Engineer: The site on this mycobacterial PE domain-containing protein is a long, mostly helical surface where greasy and aromatic side chains lie among charged ones. How does a 69-residue minibinder cover the first kind while accommodating the second?

The target sequence is MGQDDRSLVDLTRQMGGWLSANPTQLHLNDALVTTFLGEVDAAQAMLASQLNGADGLHTWLASASVGTFESAVATRDHLQDDIREFITAVHQFHKYLNAVHAATDAARKNIQALDTPGG

The starting binder is MSEEEERRRLEIVLPWFEILKRKLRSTMSKIEEAMKELFGDEEVEEFREKAKDVEDPLEPMIDFLERHI

Predicted structure:
Amino acid sequence: MGQDDRSLVDLTRQMGGWLSANPTQLHLNDALVTTFLGEVDAAQAMLASQLNGADGLHTWLASASVGTFESAVATRDHLQDDIREFITAVHQFHKYLNAVHAATDAARKNIQALDTPGG
Amino acid sequence: MSEEEERRRLEIVLPWFEILKRKLRSTMSKIEEAMKELFGDEEVEEFREKAKDVEDPLEPMIDFLERHI
């Protein structure tokens, strides 16, 4: 299921098409793009913060190696696997958001170049 | 280290995941709202599918913690 490039191409195509179809709303579209990219940036910052927290928690759980009780050890091991899975998912989603950001920026610049005849 | 101490440590972990789950939902919703104004429902749905990869693992972890704390 590694079709991340297809998702990026789809977003870029849609952004370019939508903005091209409504050239008289260029300032409104630019404001909407700025808001959207701001939300993407905020999400990436929040995810980076949570990666640090999850990594610290994973390390903290590993350092709690005193588990003389099988159920406590099994619970800790289960959580460590789940946390690792979450960290992996966040890294993959971060890459997706980077691609979305780049595609949206490119689409905006392309539309702005078409709208400004000095190009 | 006693079973009591290990349970106490896990009890600290559960609220952290619950807060994270809420933060993720709020964050994803803001992107979805902004994306809907720029694109449309199909693009929002594609984003939601990608966001599930991050959000979906949290529910089983919370359920597991609740059963073992």

Analyst: It lays two helices along that surface. Every structure and outcome here comes from computational prediction, with nothing measured at the bench. Each round mutates the best binder so far, called the reference.

Engineer: What happens with lysine 23 to phenylalanine and leucine 38 to glutamine, both in the first helix?

Analyst: Predicted affinity falls sharply, and no reliable pose emerges. Lys23 only grazes the target, whereas Leu38 nestles among target Met15, Trp18, Leu32, Val33 and Phe36. A polar amide probably suits that pocket badly, though the two mutations aren't separated.

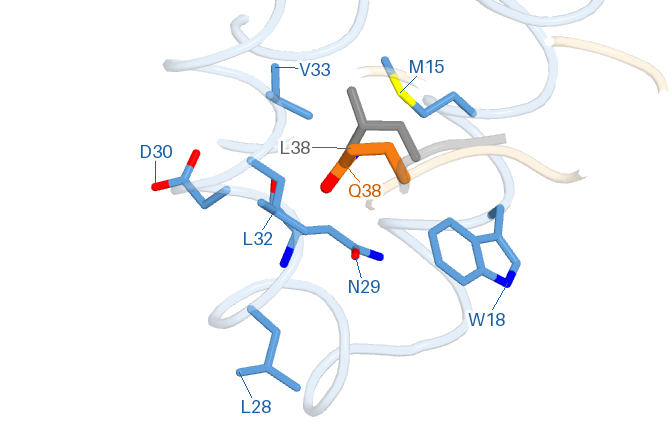
Leucine 38 to glutamine near target Trp18, Leu32 and Val33, with the old side chain gray, the new one orange and target residues blue. In every panel, a dashed line is a polar contact in that particular model; the discussion ignores those that don't recur across predictions.

Engineer: And phenylalanine 64 to aspartate, in the second helix?

Analyst: This is a better predicted binder and becomes the reference. The ring's packing on target Thr75, His78 and Leu79 gives way to a carboxylate near the like-charged target Asp82. Both changes look unfavorable, so the contacts don't explain the gain.

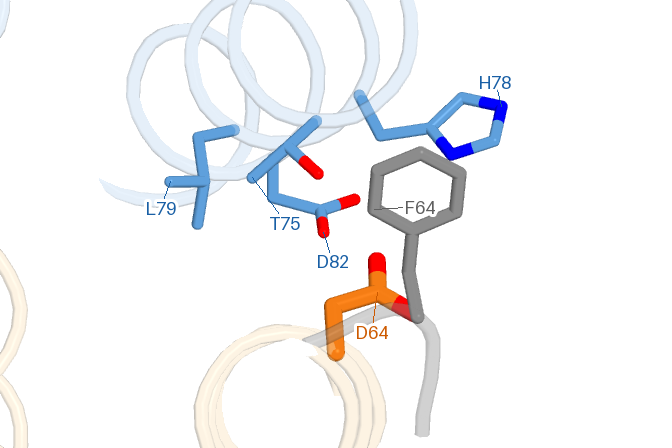
Phenylalanine 64 to aspartate beside target Thr75, His78, Leu79 and Asp82.

Engineer: How about glutamate 3 to lysine with lysine 23 to glutamate?

Analyst: The pair makes a far poorer predicted binder. Position 3 loses its hold on target Phe69, and binder Pro57 leaves target Phe86, while position 23 remains marginal. Either charge reversal could be responsible.

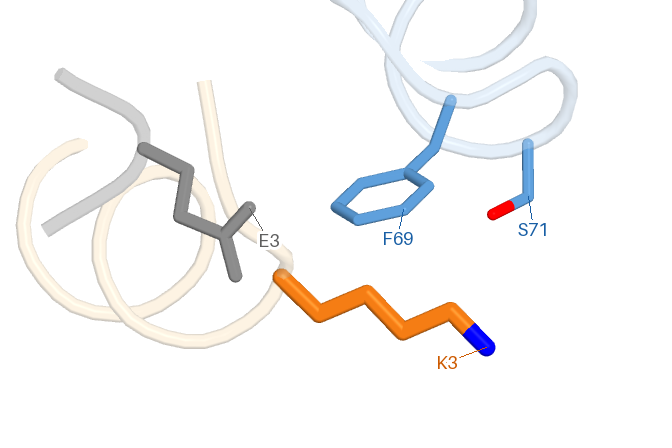
Glutamate 3 to lysine near target Phe69 and Ser71, with the old binder laid onto the new pose.

Engineer: Glutamate 37 to leucine, together with lysine 50 to glutamate?

Analyst: Predicted affinity falls. Position 37 still touches target Leu32, and position 50 still lies on target Phe93 and Tyr96. A carboxylate may suit those rings less than lysine does, but the contacts don't settle it.

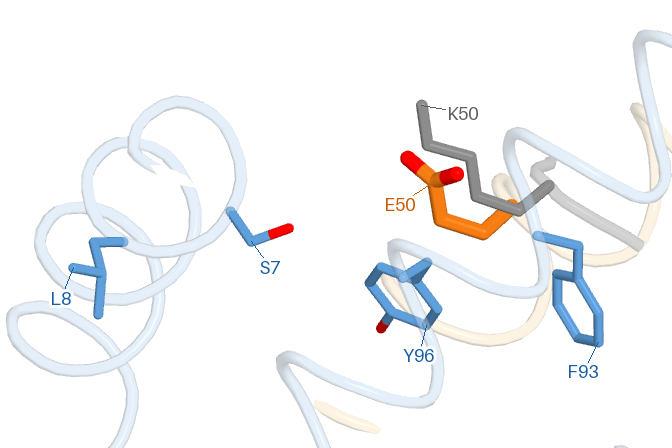
Lysine 50 to glutamate beside target Phe93 and Tyr96.

Engineer: What does proline 60 to asparagine do?

Analyst: Predicted affinity holds about level, so the reference stays. Either side chain merely brushes target Asp82, which suggests little is at stake.

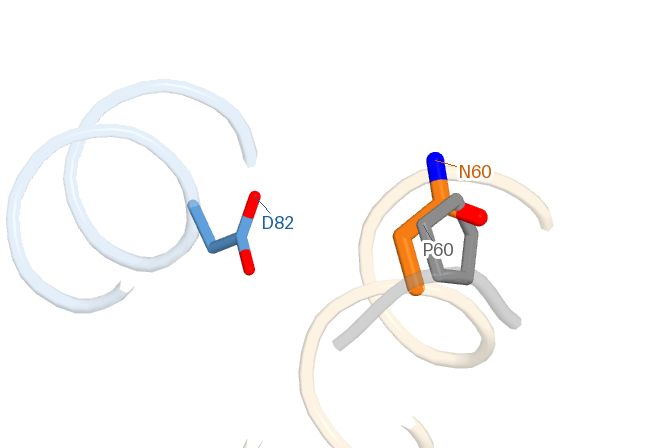
Proline 60 to asparagine near target Asp82.

Engineer: Take glutamate 3 to tyrosine, glutamate 6 to proline and leucine 38 to lysine.

Analyst: Predicted affinity drops steeply, with no dependable pose. In the reference, Glu3 meets target Phe69, Glu6 skims target Trp60 and Ala72, and Leu38 fits against target Leu32, Val33 and Phe36. Proline could disrupt the first helix, and lysine would bring charge into a greasy pocket.

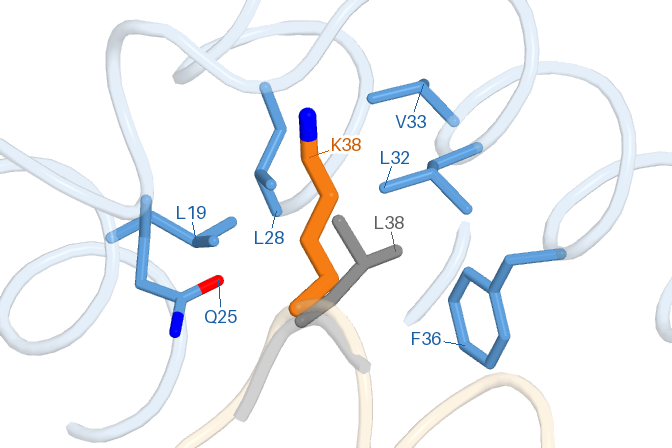
Leucine 38 to lysine near target Leu32, Val33 and Phe36, with the variant laid onto the earlier pose.

Engineer: Arginine 9 to lysine, phenylalanine 17 to tyrosine and isoleucine 31 to lysine?

Analyst: That is a much poorer predicted binder, again without a trustworthy pose. Arg9 normally rests on target Trp60, Phe17 on target Leu57 and Ile83, and Ile31 on target Phe36 and Glu39. Burying a hydroxyl at 17 or a charge at 31 could each be costly.

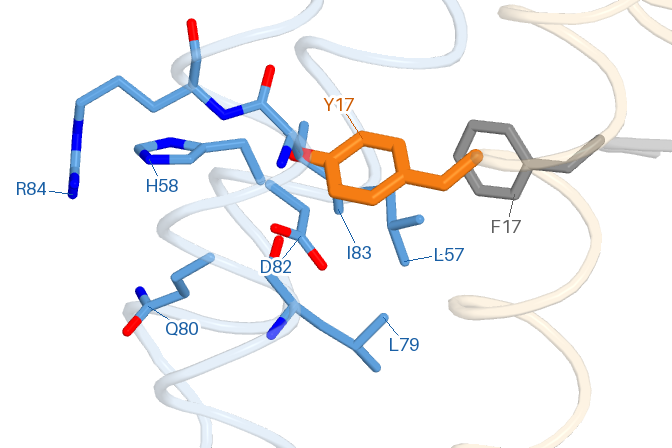
Phenylalanine 17 to tyrosine near target Leu57 and Ile83, with the variant laid onto the earlier pose.

Engineer: What about phenylalanine 39 to tyrosine with glutamate 43 to proline?

Analyst: Predicted affinity is essentially unchanged, and neither is kept. Tyr39 retains target Met15 and Phe36, reaches Leu19 and hydrogen-bonds to Thr104. Position 43 trades a hydrogen bond with target Gln14 for packing on Trp18. Gains and losses may cancel.

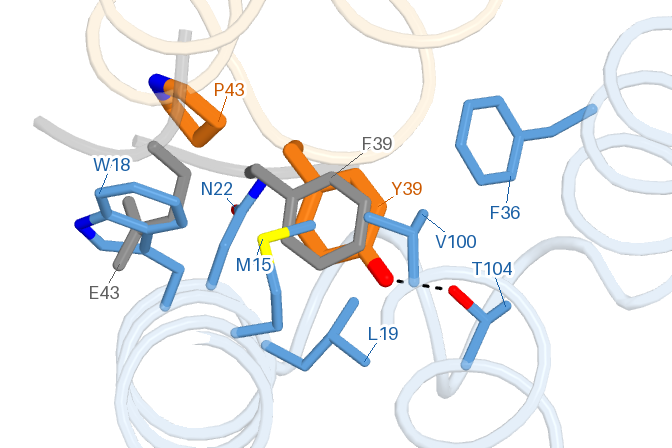
Phenylalanine 39 to tyrosine and glutamate 43 to proline, with target Met15, Trp18, Phe36 and Thr104.

Engineer: Leucine 38 to methionine, on its own?

Analyst: The result is a poorer predicted binder. Methionine touches the same target Leu32, Val33 and Phe36, while binder Glu3 slips off target Phe69. I infer that the pocket favors leucine's branched shape as well as its greasiness.

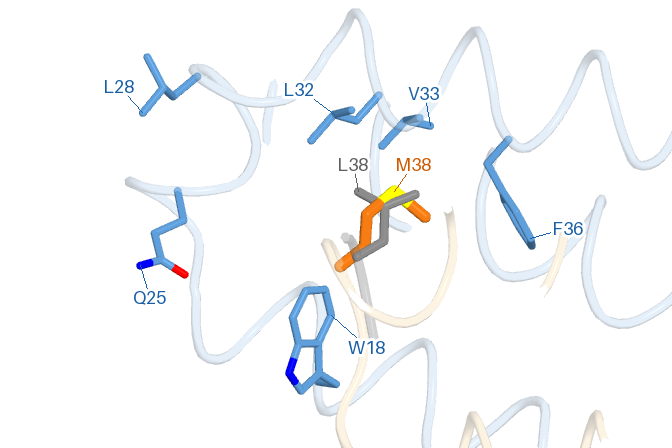
Leucine 38 to methionine beside target Leu32, Val33 and Phe36.

Engineer: And tryptophan 16 to isoleucine, in the first helix?

Analyst: Predicted affinity falls. The indole lies over target Gly53 and Ala54, whereas isoleucine just brushes target Gln50. Such small residues leave a shallow surface that a broad ring probably covers better.

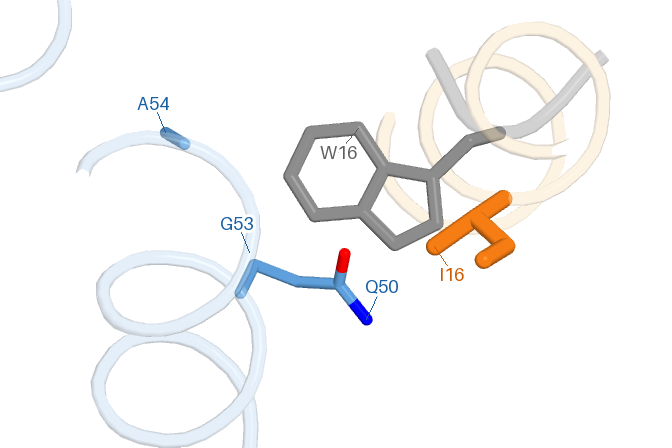
Tryptophan 16 to isoleucine near target Gln50, Gly53 and Ala54.

Engineer: How do threonine 27 to tryptophan and histidine 68 to leucine fare?

Analyst: They give a far poorer predicted binder. Trp27 keeps target Met46 but loses Ala43, perhaps through excess bulk. Leu68 packs on target Ala72 and Thr75 but cannot make histidine's hydrogen bond to Thr75. New contacts from binder Val54 and Asp64 don't rescue it.

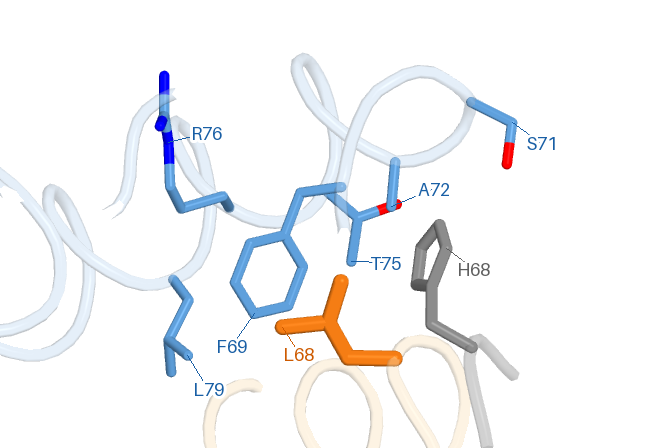
Histidine 68 to leucine beside target Ala72 and Thr75.

Engineer: Consider valine 13 to methionine, threonine 27 to serine and methionine 61 to isoleucine.

Analyst: Predicted affinity rises, and this becomes the reference. The longer Met13 keeps target Leu57 and reaches Trp60. Ser27 eases off target Ala43 and Met46, Ile61 retains target Asp82 and Ile83, and binder Ile31 gains target Val40. A closer hydrophobic fit is plausible, but the credit belongs to the trio.

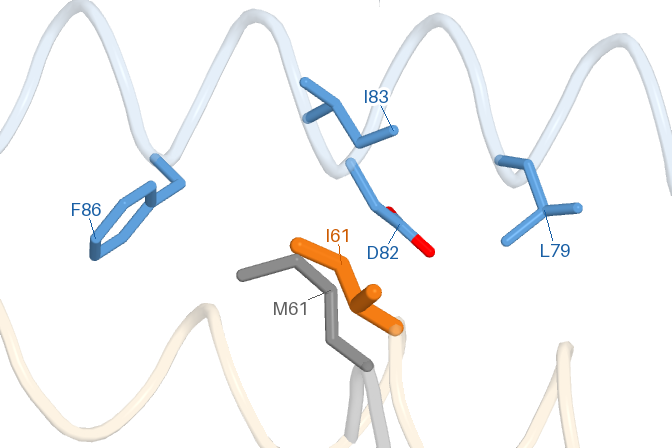
Methionine 61 to isoleucine among target Leu79, Asp82, Ile83 and Phe86.

Engineer: Arginine 9 to glutamate, plus proline 60 to isoleucine?

Analyst: Predicted affinity barely moves, so the reference stands. Glu9 lies on target Trp60 as arginine does, suggesting that this contact needs no positive charge. Ile60 sits more firmly on target Asp82, without evident benefit.

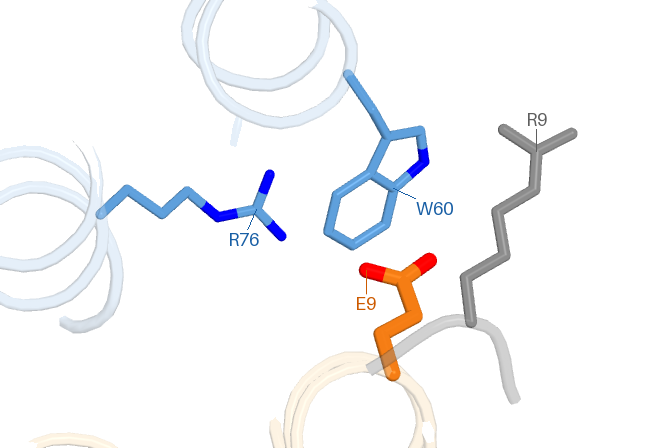
Arginine 9 to glutamate near target Trp60 and Arg76.

Engineer: What of arginine 9 to serine, leucine 24 to phenylalanine and methionine 35 to glutamate?

Analyst: Predicted affinity falls a long way. Ser9 still meets target Trp60, and Phe24 packs on target Met46, Leu47 and Phe93, more than leucine manages. However, Glu35 puts charge against target Phe36, and binder Lys50 loses its salt bridge to target Asp4. Misplaced charge or bulk may be shifting the binder.

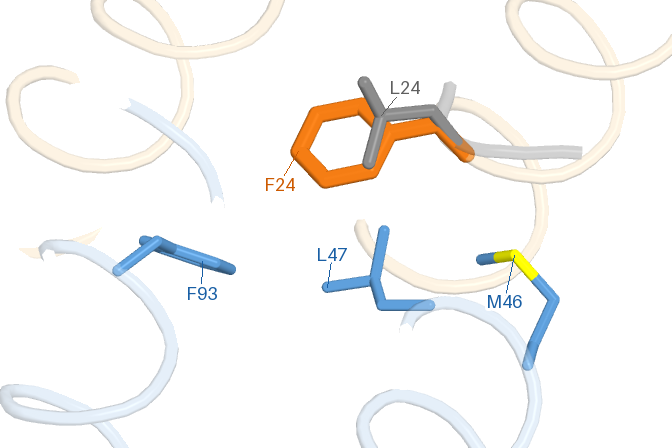
Leucine 24 to phenylalanine beside target Met46, Leu47 and Phe93.

Engineer: And methionine 35 to alanine alone?

Analyst: It is about as good a predicted binder, and is not adopted. Alanine still touches target Phe36, so methionine's length seems dispensable.

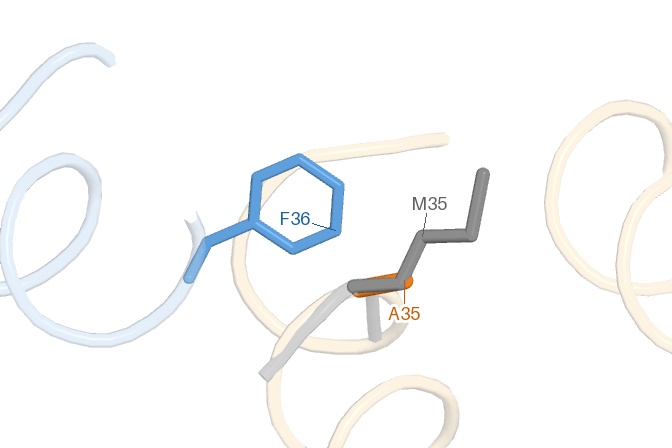
Methionine 35 to alanine beside target Phe36, with the old binder laid onto the new pose.

Engineer: Leucine 10 to alanine with phenylalanine 39 to alanine?

Analyst: Together they make a poorer predicted binder. Position 10 loses target Phe69. Position 39 gives up target Leu11, Met15 and Phe36 and only grazes Trp18. Both shed hydrophobic surface, though the missing ring is my likelier suspect.

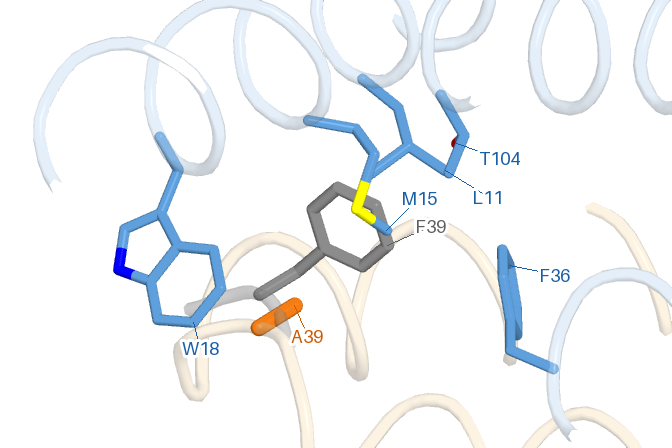
Phenylalanine 39 to alanine near target Leu11, Met15, Trp18 and Phe36.

Engineer: How about glutamate 6 to tryptophan and glutamate 43 to alanine?

Analyst: Predicted affinity rises, giving a new reference. Position 6 exchanges a hydrogen bond to target Thr68 for a seat among target Leu61, Val66, Ala72, Thr75 and Arg76. Position 43 moves from target Leu11 to Trp18. The indole's broad packing probably helps, although it isn't tested alone.

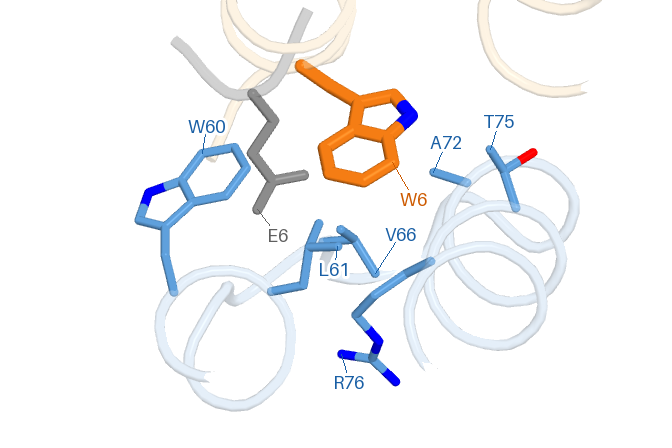
Glutamate 6 to tryptophan among target Leu61, Val66, Ala72, Thr75 and Arg76, with the old binder laid onto the new pose.

Engineer: Leucine 10 to glutamine and leucine 58 to glutamine?

Analyst: Predicted affinity stays much the same, as does the reference. Position 10 goes from brushing target Leu79 to no lasting contact, and Gln58 still lies on target Phe86. Both positions appear to tolerate a polar side chain.

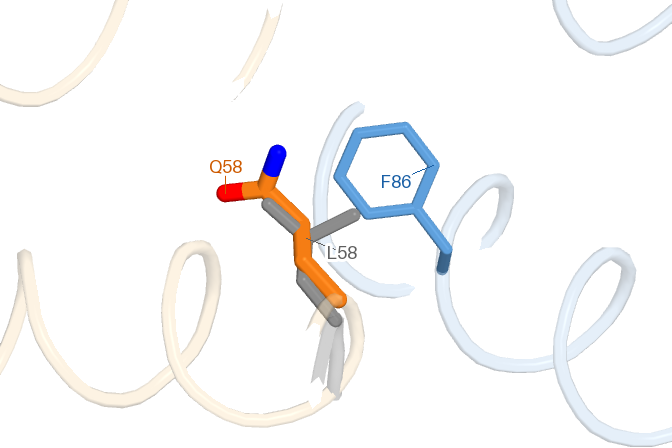
Leucine 58 to glutamine beside target Phe86.

Engineer: Which design comes out best?

Analyst: The one carrying Trp6, Met13, Ser27, Ala43, Ile61 and Asp64. It is a far better predicted binder than the start, with a confidently modelled interface.

Its sequence is MSEEEWRRRLEIMLPWFEILKRKLRSSMSKIEEAMKELFGDEAVEEFREKAKDVEDPLEPIIDDLERHI

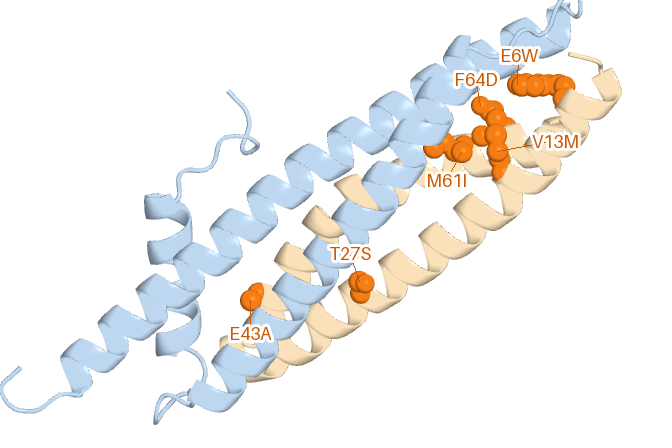
The whole final complex, with the target pale blue, the binder pale orange and side chains that differ from the start as orange spheres.

Engineer: So what does this target want from a binder?

Analyst: The predictions favor hydrophobic side chains shaped to each patch. Single mutations support leucine at binder position 38, against target Leu32, Val33 and Phe36, and a broad ring at 16, over target Gly53 and Ala54. They also favor aspartate over phenylalanine at 64, for unclear reasons.

Grouped mutations point less firmly to tryptophan at 6, methionine at 13, phenylalanine at 17, isoleucine at 31 and 61, an aromatic at 39 and small residues at 27 and 43. Positions 9, 10, 58 and 60 look tolerant, and alanine suffices at 35. The predictions argue against polar or charged groups at 17, 31, 35 and 38, proline at 6 and added bulk at 24 or 27, though each of those warnings rests on combined mutations.